Biochemist: What is the target, and where does the binder sit?

Structural biologist: It is a gammaproteobacterial protein containing a gamma-butyrobetaine hydroxylase-like N-terminal domain. A 65-residue minibinder lays its second strand alongside a strand near the target's N-terminus, pairing backbone to backbone. All structures and outcomes here come from computed predictions, not binding measurements.

Biochemist: The target sequence is: MYIVNKLHYHTVSKALDIYFDDDQVFTLSCEYLRTHSPSAEVQGHGNQSKDPLNLVLNKQEVAIKKLEPVGHYAVRLIFDDGHDSGLYSWQYLRALSEEKAERWQRYQARIEEYHANQDRIPIKFTP

The starting binder is: QAFFVEWELYPLPDGSLIILFFVGEEDEEDEDGYSRRNKKKKKKKKKIKKKIKKMIKKMKKKKKQ

Folding the sequences together gives this model.
Amino acid sequence: MYIVNKLHYHTVSKALDIYFDDDQVFTLSCEYLRTHSPSAEVQGHGNQSKDPLNLVLNKQEVAIKKLEPVGHYAVRLIFDDGHDSGLYSWQYLRALSEEKAERWQRYQARIEEYHANQDRIPIKFTP
Amino acid sequence: QAFFVEWELYPLPDGSLIILFFVGEEDEEDEDGYSRRNKKKKKKKKKIKKKIKKMIKKMKKKKKQ
Repeated sequence: MYIVNKLHYHTVSKALDIYFDDDQVFTLSCEYLRTHSPSAEVQGHGNQSKDPLNLVLNKQEVAIKKLEPVGHYAVRLIFDDGHDSGLYSWQYLRALSEEKAERWQRYQARIEEYHANQDRIPIKFTP
Repeated sequence: QAFFVEWELYPLPDGSLIILFFVGEEDEEDEDGYSRRNKKKKKKKKKIKKKIKKMIKKMKKKKKQ
């Protein structure tokens, strides 16, 4: 069981430092947190994958407006784009932290694929 | 066994935020060793709080200049 003892939100760099009681510290950007929100709007209903079903776009400038501790083992992150439905458990924050490089690389690949498909214009040729 | 979490919010002068989380256990009827470990944890928490309060004072002094 992972326990967070300190959160430090940096408003200028838009990054969240997460201090666990095993003395490990991780830094997650607001964009990463927002695009990987545990909310149903991002994850999709019934999602069993580590990747969100819904691809969230254009969050490079998003910031956290408010952090609300919820219960004993989670924090709600309220973003300045209005997204407030993500409840980040300590276990989920740990998973995001340890798997950051892999999850971010897959997210970037999905972004590239999305943009490549946008440039396609179906052309119908009449025989 | 019940755990409870208290937290304290420390807004910083630059708009940043620190949240400290303190996990408390309801006292179990354990006699030895438990008291010493809890005292050490309480000492660490007080030290961290003192460091944060010093940092906030230092940031406020720099803004007044």

The parent sequence is whichever binder ranks highest so far. Round one swaps its isoleucine 19 to valine, leucine 20 to arginine and phenylalanine 21 to tryptophan. What do the originals touch?

Structural biologist: Ile19 pairs with target Leu7 and contacts Leu67, while Leu20 rests against target Lys6. Phe21 pairs with target Asn5 and nestles among Val4, Leu7, Pro69 and Trp90. The variant ranks far lower, with no reliable pose. Tryptophan may crowd that hydrophobic patch, and arginine may repel target Lys6.

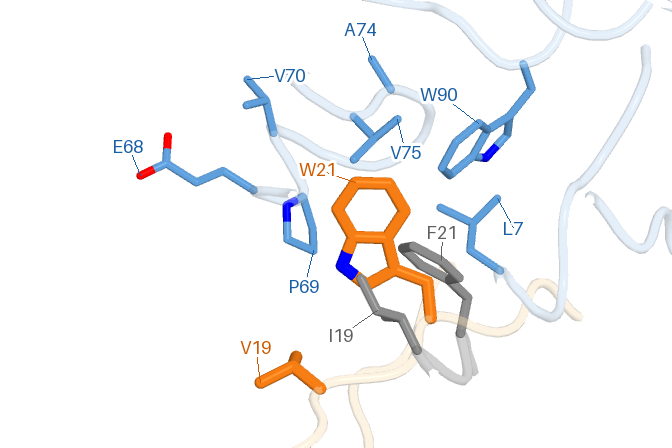
Phenylalanine 21 to tryptophan and isoleucine 19 to valine, overlaid on the parent pose near target Leu7, Pro69 and Trp90, with old side chains gray, new ones orange and target residues blue. Dashes in these pictures mark polar contacts in a single prediction; the discussion ignores those that don't recur across predictions.

Biochemist: What about leucine 17 to isoleucine?

Structural biologist: Leu17 makes a backbone hydrogen bond with target Tyr9. Predicted affinity is higher, so this becomes the parent sequence. Ile17 keeps the bond and adds contact with target Leu67, while binder Ile19 reaches target Pro69. Isoleucine's beta-branched shape suits strands and probably improves the packing.

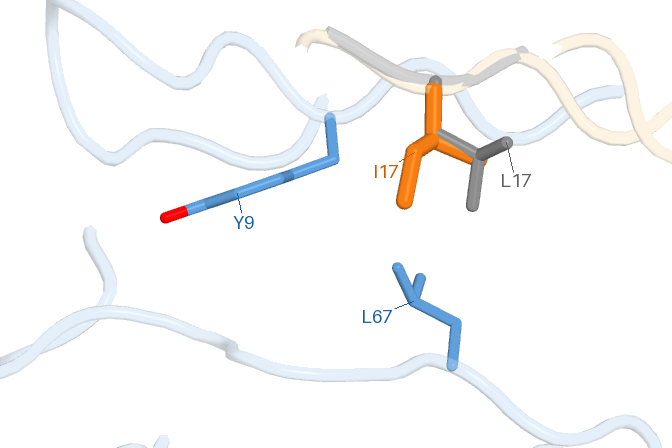
Leucine 17 to isoleucine, beside target Tyr9 and Leu67.

Biochemist: Next come leucine 12 to methionine, serine 16 to alanine and phenylalanine 21 to valine.

Structural biologist: Leu12 grazes target His8, Ser16 hydrogen-bonds to the backbone of target Tyr9 and Thr11, and Phe21 fills the hydrophobic patch. The modelled interaction gets much weaker, leaving the pose uncertain. Losing either the hydroxyl or the ring could be responsible.

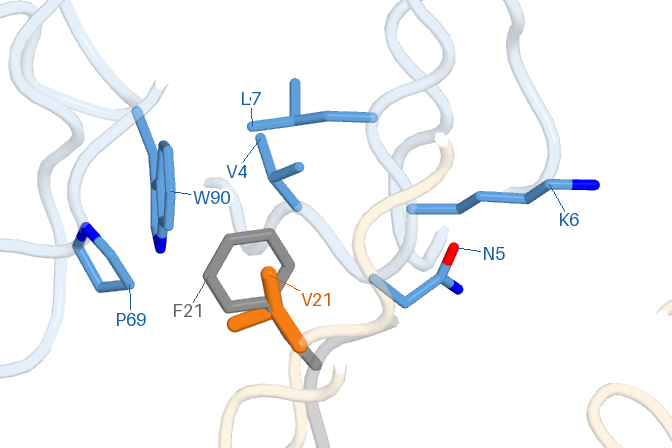
Phenylalanine 21 to valine, among target Val4, Leu7, Pro69 and Trp90.

Biochemist: And phenylalanine 4 to tryptophan, isoleucine 19 to threonine and leucine 20 to histidine?

Structural biologist: Phe4 brushes target His72, Ile19 contacts target Leu67 and Pro69, and Leu20 meets target Lys6. This ranks far lower, without a dependable pose. Threonine keeps the branching but brings a hydroxyl to a nonpolar surface, one possible cost.

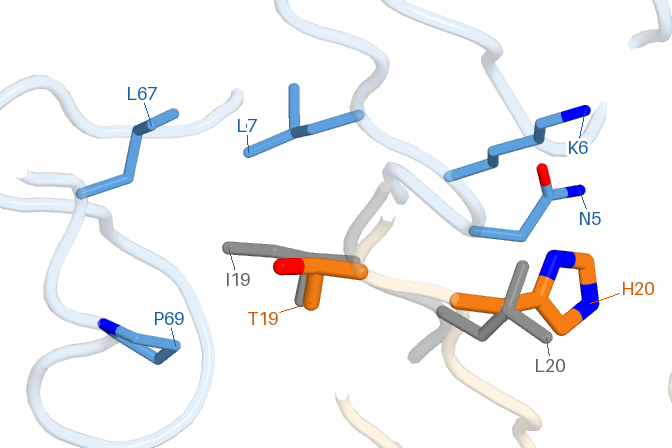
Isoleucine 19 to threonine and leucine 20 to histidine, overlaid on the parent pose near target Lys6, Leu67 and Pro69.

Biochemist: Round five has phenylalanine 3 to histidine, phenylalanine 4 to alanine and isoleucine 18 to glutamate.

Structural biologist: Both phenylalanines skim target His72, and Ile18 lies against target Lys6 and His8. Predicted affinity is much lower, and no convincing complex emerges. Glutamate might pair with lysine, but it sacrifices nonpolar surface and favors strands less. The lost rings may matter too.

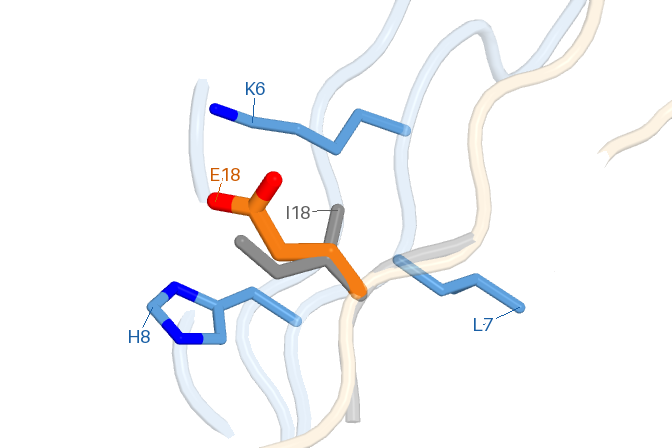
Isoleucine 18 to glutamate, near target Lys6 and His8.

Biochemist: How about phenylalanine 4 to valine, serine 16 to leucine and leucine 20 to isoleucine?

Structural biologist: Phe4 lightly meets target His72, Ser16 bonds to the target backbone, and Leu20 contacts target Lys6. We expect a far weaker binder, and its placement is unresolved. Leucine's side chain cannot replace serine's hydrogen bonds, though that swap isn't isolated.

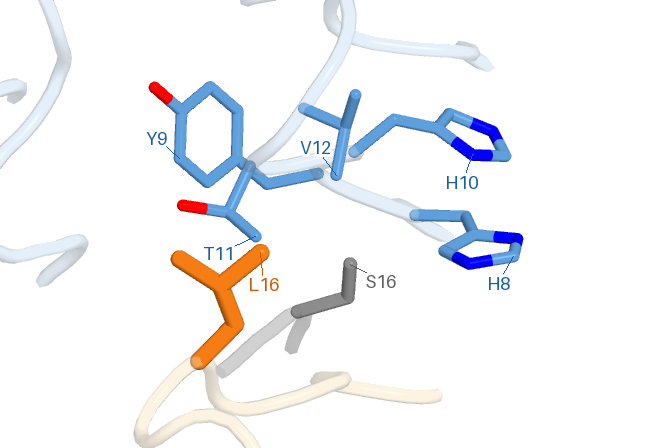
Serine 16 to leucine, overlaid on the parent pose near target Tyr9 and Thr11.

Biochemist: What does valine 5 to methionine do?

Structural biologist: Val5 touches target His72 and bonds to it through its own backbone. The ranking is about the same, so the parent sequence stays. Met5 keeps the touch without the bond, suggesting some latitude here.

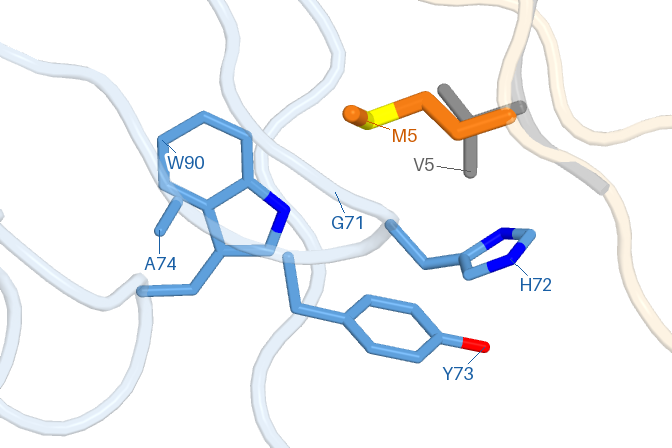
Valine 5 to methionine, beside target His72.

Biochemist: Then glycine 15 to lysine, valine 23 to tyrosine and lysine 41 to arginine.

Structural biologist: Gly15 grazes target Thr11, and the other two have no steady contact. The modelled interaction gets stronger, and all three carry forward. Tyr23 lies against target Ile3, Val4 and Tyr73, hydrogen-bonding to Trp90 and the Val4 backbone. Lys15's backbone bonds to target Thr11, while Arg41 stays away. Binder Ser16 switches its bonding to target His8, and binder Phe3 replaces Val5 in bonding to target His72. Tyrosine, offering both ring and hydroxyl, is the likeliest contributor.

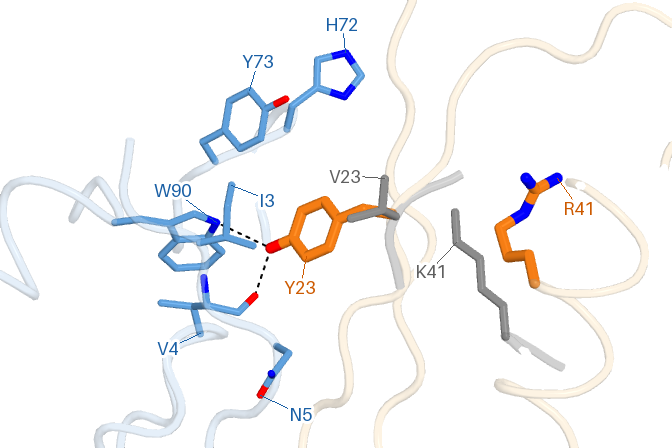
Valine 23 to tyrosine and lysine 41 to arginine, with target Ile3, Val4, Tyr73 and Trp90.

Biochemist: What follows from valine 5 to leucine, leucine 20 to tyrosine and tyrosine 23 to isoleucine?

Structural biologist: Val5 meets target His72, Leu20 meets target Lys6, and Tyr23 has those new contacts. The variant ranks lower. Leu5 and Tyr20 keep their partners, but Ile23 retains only target Ile3, probably the main loss. Binder Lys15 gains packing with target Thr11, while binder Phe3 and Ser16 lose their hydrogen bonds.

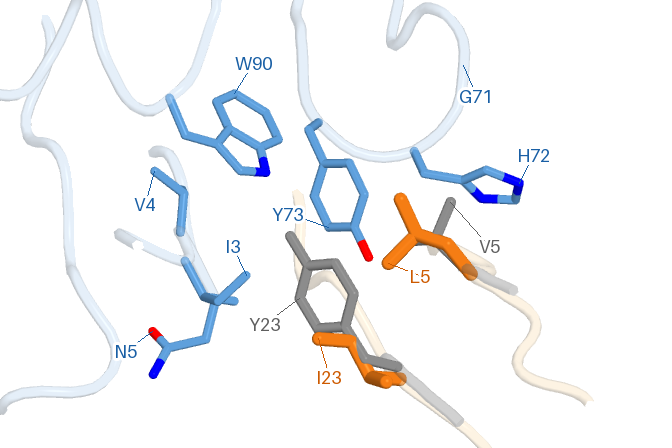
Tyrosine 23 to isoleucine and valine 5 to leucine, near target Ile3, His72 and Trp90.

Biochemist: Round ten brings alanine 2 to lysine, valine 5 to methionine and isoleucine 18 to valine.

Structural biologist: Ala2 has no regular partner, Val5 touches target His72, and Ile18 touches target Lys6 and His8. This is expected to be a stronger binder and becomes the parent sequence. The contacts are unchanged and don't explain why. Met5 alone makes little difference in round seven, pointing toward the other swaps or the combination.

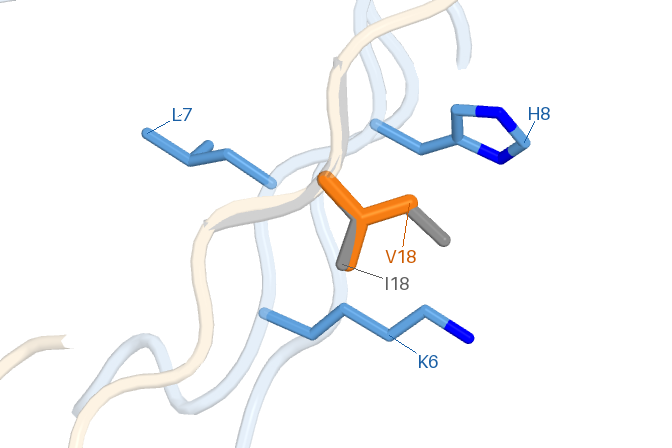
Isoleucine 18 to valine, against target Lys6 and His8.

Biochemist: And aspartate 14 to glutamate, isoleucine 17 to threonine and valine 18 to serine?

Structural biologist: Asp14 brushes target Thr11, Ile17 pairs with target Tyr9, and Val18 contacts target Lys6 and His8. Predicted affinity falls sharply, with no trustworthy pose. Making adjacent hydrophobic residues polar may undermine the pairing strand.

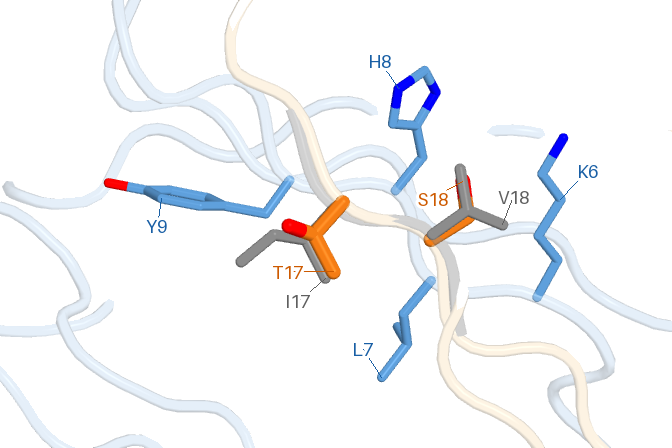
Isoleucine 17 to threonine and valine 18 to serine, along target Lys6 through Tyr9.

Biochemist: What about valine 18 to glutamine alone?

Structural biologist: Val18 spans target Lys6 and His8. The modelled interaction gets weaker. Gln18 keeps His8 but loses Lys6, suggesting that a compact, branched, nonpolar side chain fits better. That agrees with the glutamate and serine rounds.

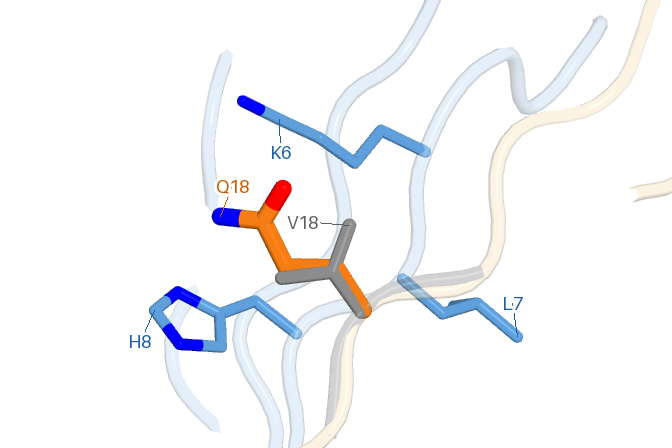
Valine 18 to glutamine, beside target Lys6 and His8.

Biochemist: Next are phenylalanine 4 to tyrosine, lysine 15 to glycine and glycine 24 to tyrosine.

Structural biologist: Phe4 skims target His72, Lys15's backbone bonds to target Thr11, and Gly24 has no steady partner. The variant ranks higher, and all three swaps are kept. Their contacts stay the same, so the Thr11 bond doesn't need lysine. Binder Phe3 gains a backbone bond to target Tyr73, perhaps reflecting better seating, but no single swap can be credited.

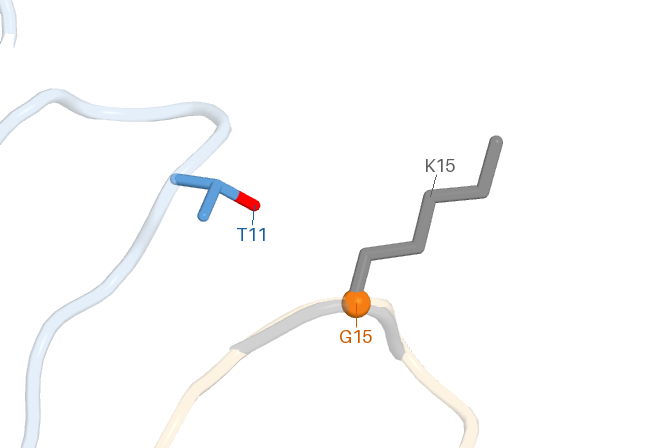
Lysine 15 to glycine, next to target Thr11.

Biochemist: How do phenylalanine 3 to leucine, tryptophan 7 to phenylalanine and phenylalanine 22 to leucine fare?

Structural biologist: Phe3 has that Tyr73 bond, Trp7 rests against target Pro69, and Phe22 makes no lasting contact. Predicted affinity is far lower. Leu3 bonds to target His72 instead, Phe7 still meets Pro69, and Leu22 stays clear. Such small shifts hardly explain the drop; the larger aromatics may support the binder's own fold.

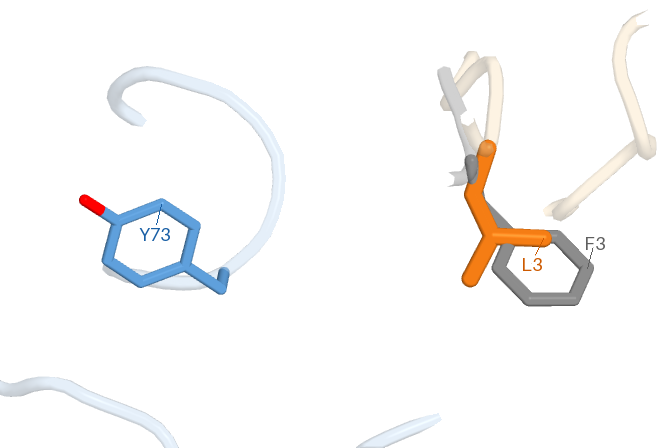
Phenylalanine 3 to leucine, near target Tyr73.

Biochemist: Then methionine 5 to leucine, phenylalanine 21 to tyrosine and tyrosine 23 to tryptophan.

Structural biologist: Met5 touches and bonds to target His72, Phe21 occupies the hydrophobic patch, and Tyr23 bonds to target Val4 and Trp90. The ranking plunges, and the pose is unreliable. Plausibly, position 21 buries an unsatisfied hydroxyl while position 23 loses a useful one.

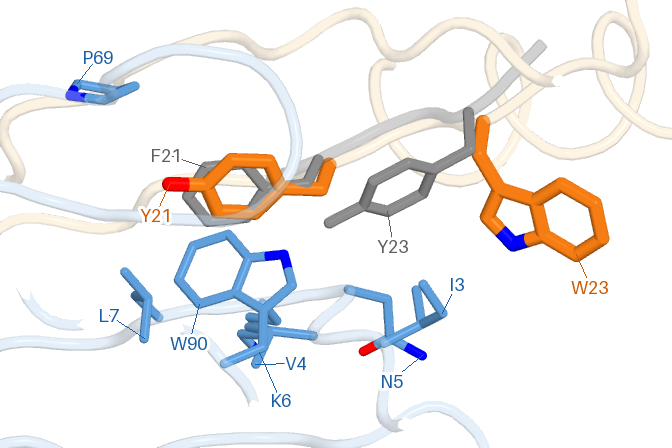
Phenylalanine 21 to tyrosine and tyrosine 23 to tryptophan, around target Val4, Leu7 and Trp90.

Biochemist: And leucine 12 to serine, isoleucine 19 to arginine and tyrosine 23 to tryptophan?

Structural biologist: Leu12 grazes target His8, Ile19 contacts target Leu67, and Tyr23 adjoins target Trp90. A much weaker binder is expected, with no credible placement. Arginine would bring charge to a nonpolar contact, and tryptophan may be too bulky.

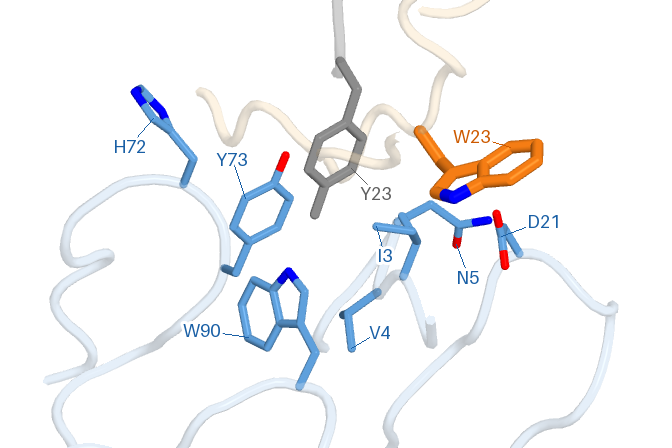
Tyrosine 23 to tryptophan, overlaid on the parent pose near target Val4, Tyr73 and Trp90.

Biochemist: What of tryptophan 7 to phenylalanine, phenylalanine 21 to methionine and tyrosine 23 to glutamine?

Structural biologist: Trp7 and Phe21 both contact target Pro69, and Phe21 and Tyr23 both meet target Val4 and Trp90. The modelled interaction gets far weaker. Phe7 keeps Pro69, but Met21 loses it, and Gln23 only brushes target Ile3 and Tyr73. Binder Phe3's bond also disappears. Flexible chains probably cover this patch less well than rings.

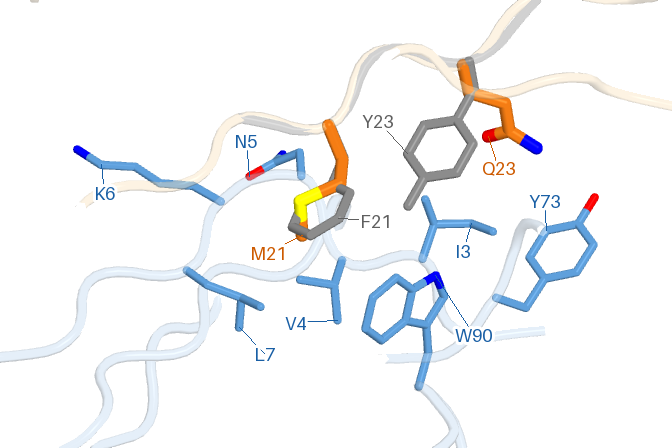
Phenylalanine 21 to methionine and tyrosine 23 to glutamine, near target Ile3, Val4, Tyr73 and Trp90.

Biochemist: Now methionine 5 to serine, serine 16 to aspartate and isoleucine 17 to methionine.

Structural biologist: Met5 engages target His72, Ser16 bonds to target His8, and Ile17 pairs with target Tyr9. Predicted affinity is essentially unchanged, so the parent sequence stays. Ser5 adds a hydrogen bond to His72. Asp16 keeps His8, meets target Tyr9 and His10, and bonds to the target's Thr11 backbone. Met17 lies against target Tyr9 and Leu67. The cost of stripping water from polar groups may offset these gains.

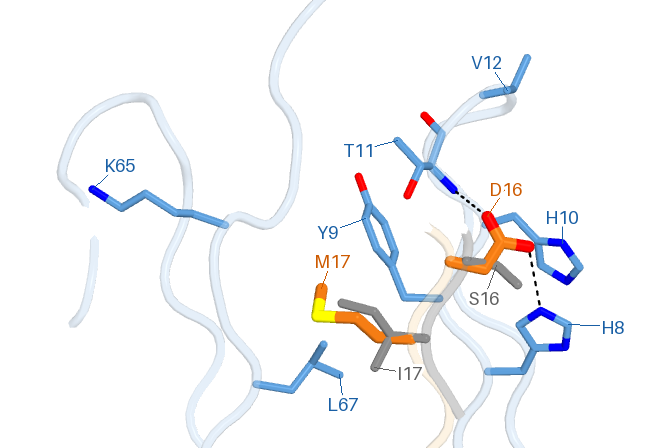
Serine 16 to aspartate and isoleucine 17 to methionine, near target His8, Tyr9, Thr11 and Leu67.

Biochemist: Which design comes out best?

Structural biologist: The one from round thirteen, which ranks far higher than the start and has a confidently predicted interface. It carries Lys2, Tyr4, Met5, Ile17, Val18, Tyr23, Tyr24 and Arg41.

Its sequence is: QKFYMEWELYPLPDGSIVILFFYYEEDEEDEDGYSRRNKKRKKKKKKIKKKIKKMIKKMKKKKKQ

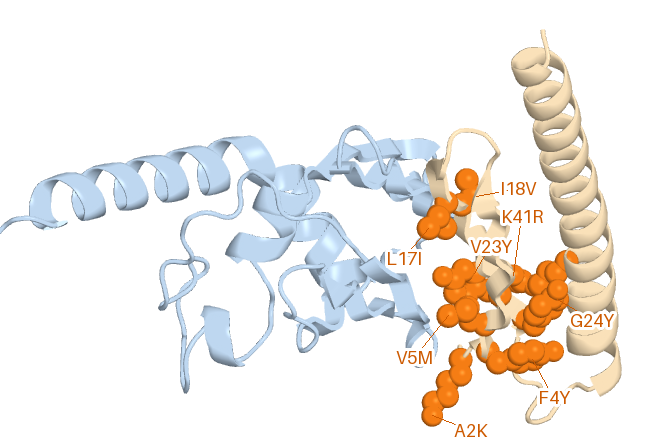
The final complex, with the target pale blue, the binder pale orange and side chains that differ from the start as orange spheres.

Biochemist: So what does this target want?

Structural biologist: The predictions favor a strand pairing binder positions 17, 19 and 21 with target Tyr9, Leu7 and Asn5. They prefer isoleucine at 17 and 19, valine or isoleucine at 18, phenylalanine in the hydrophobic patch at 21, and tyrosine at 23, reaching target Val4 and Trp90. Position 16 appears to suit a small hydrogen-bonding side chain, while position 5 is more forgiving.

They discourage polar residues at 17 through 19, replacing the rings at 21 and 23, and shrinking the aromatics at 3 and 7. Most of those warnings rest on combined swaps, so individual blame remains uncertain.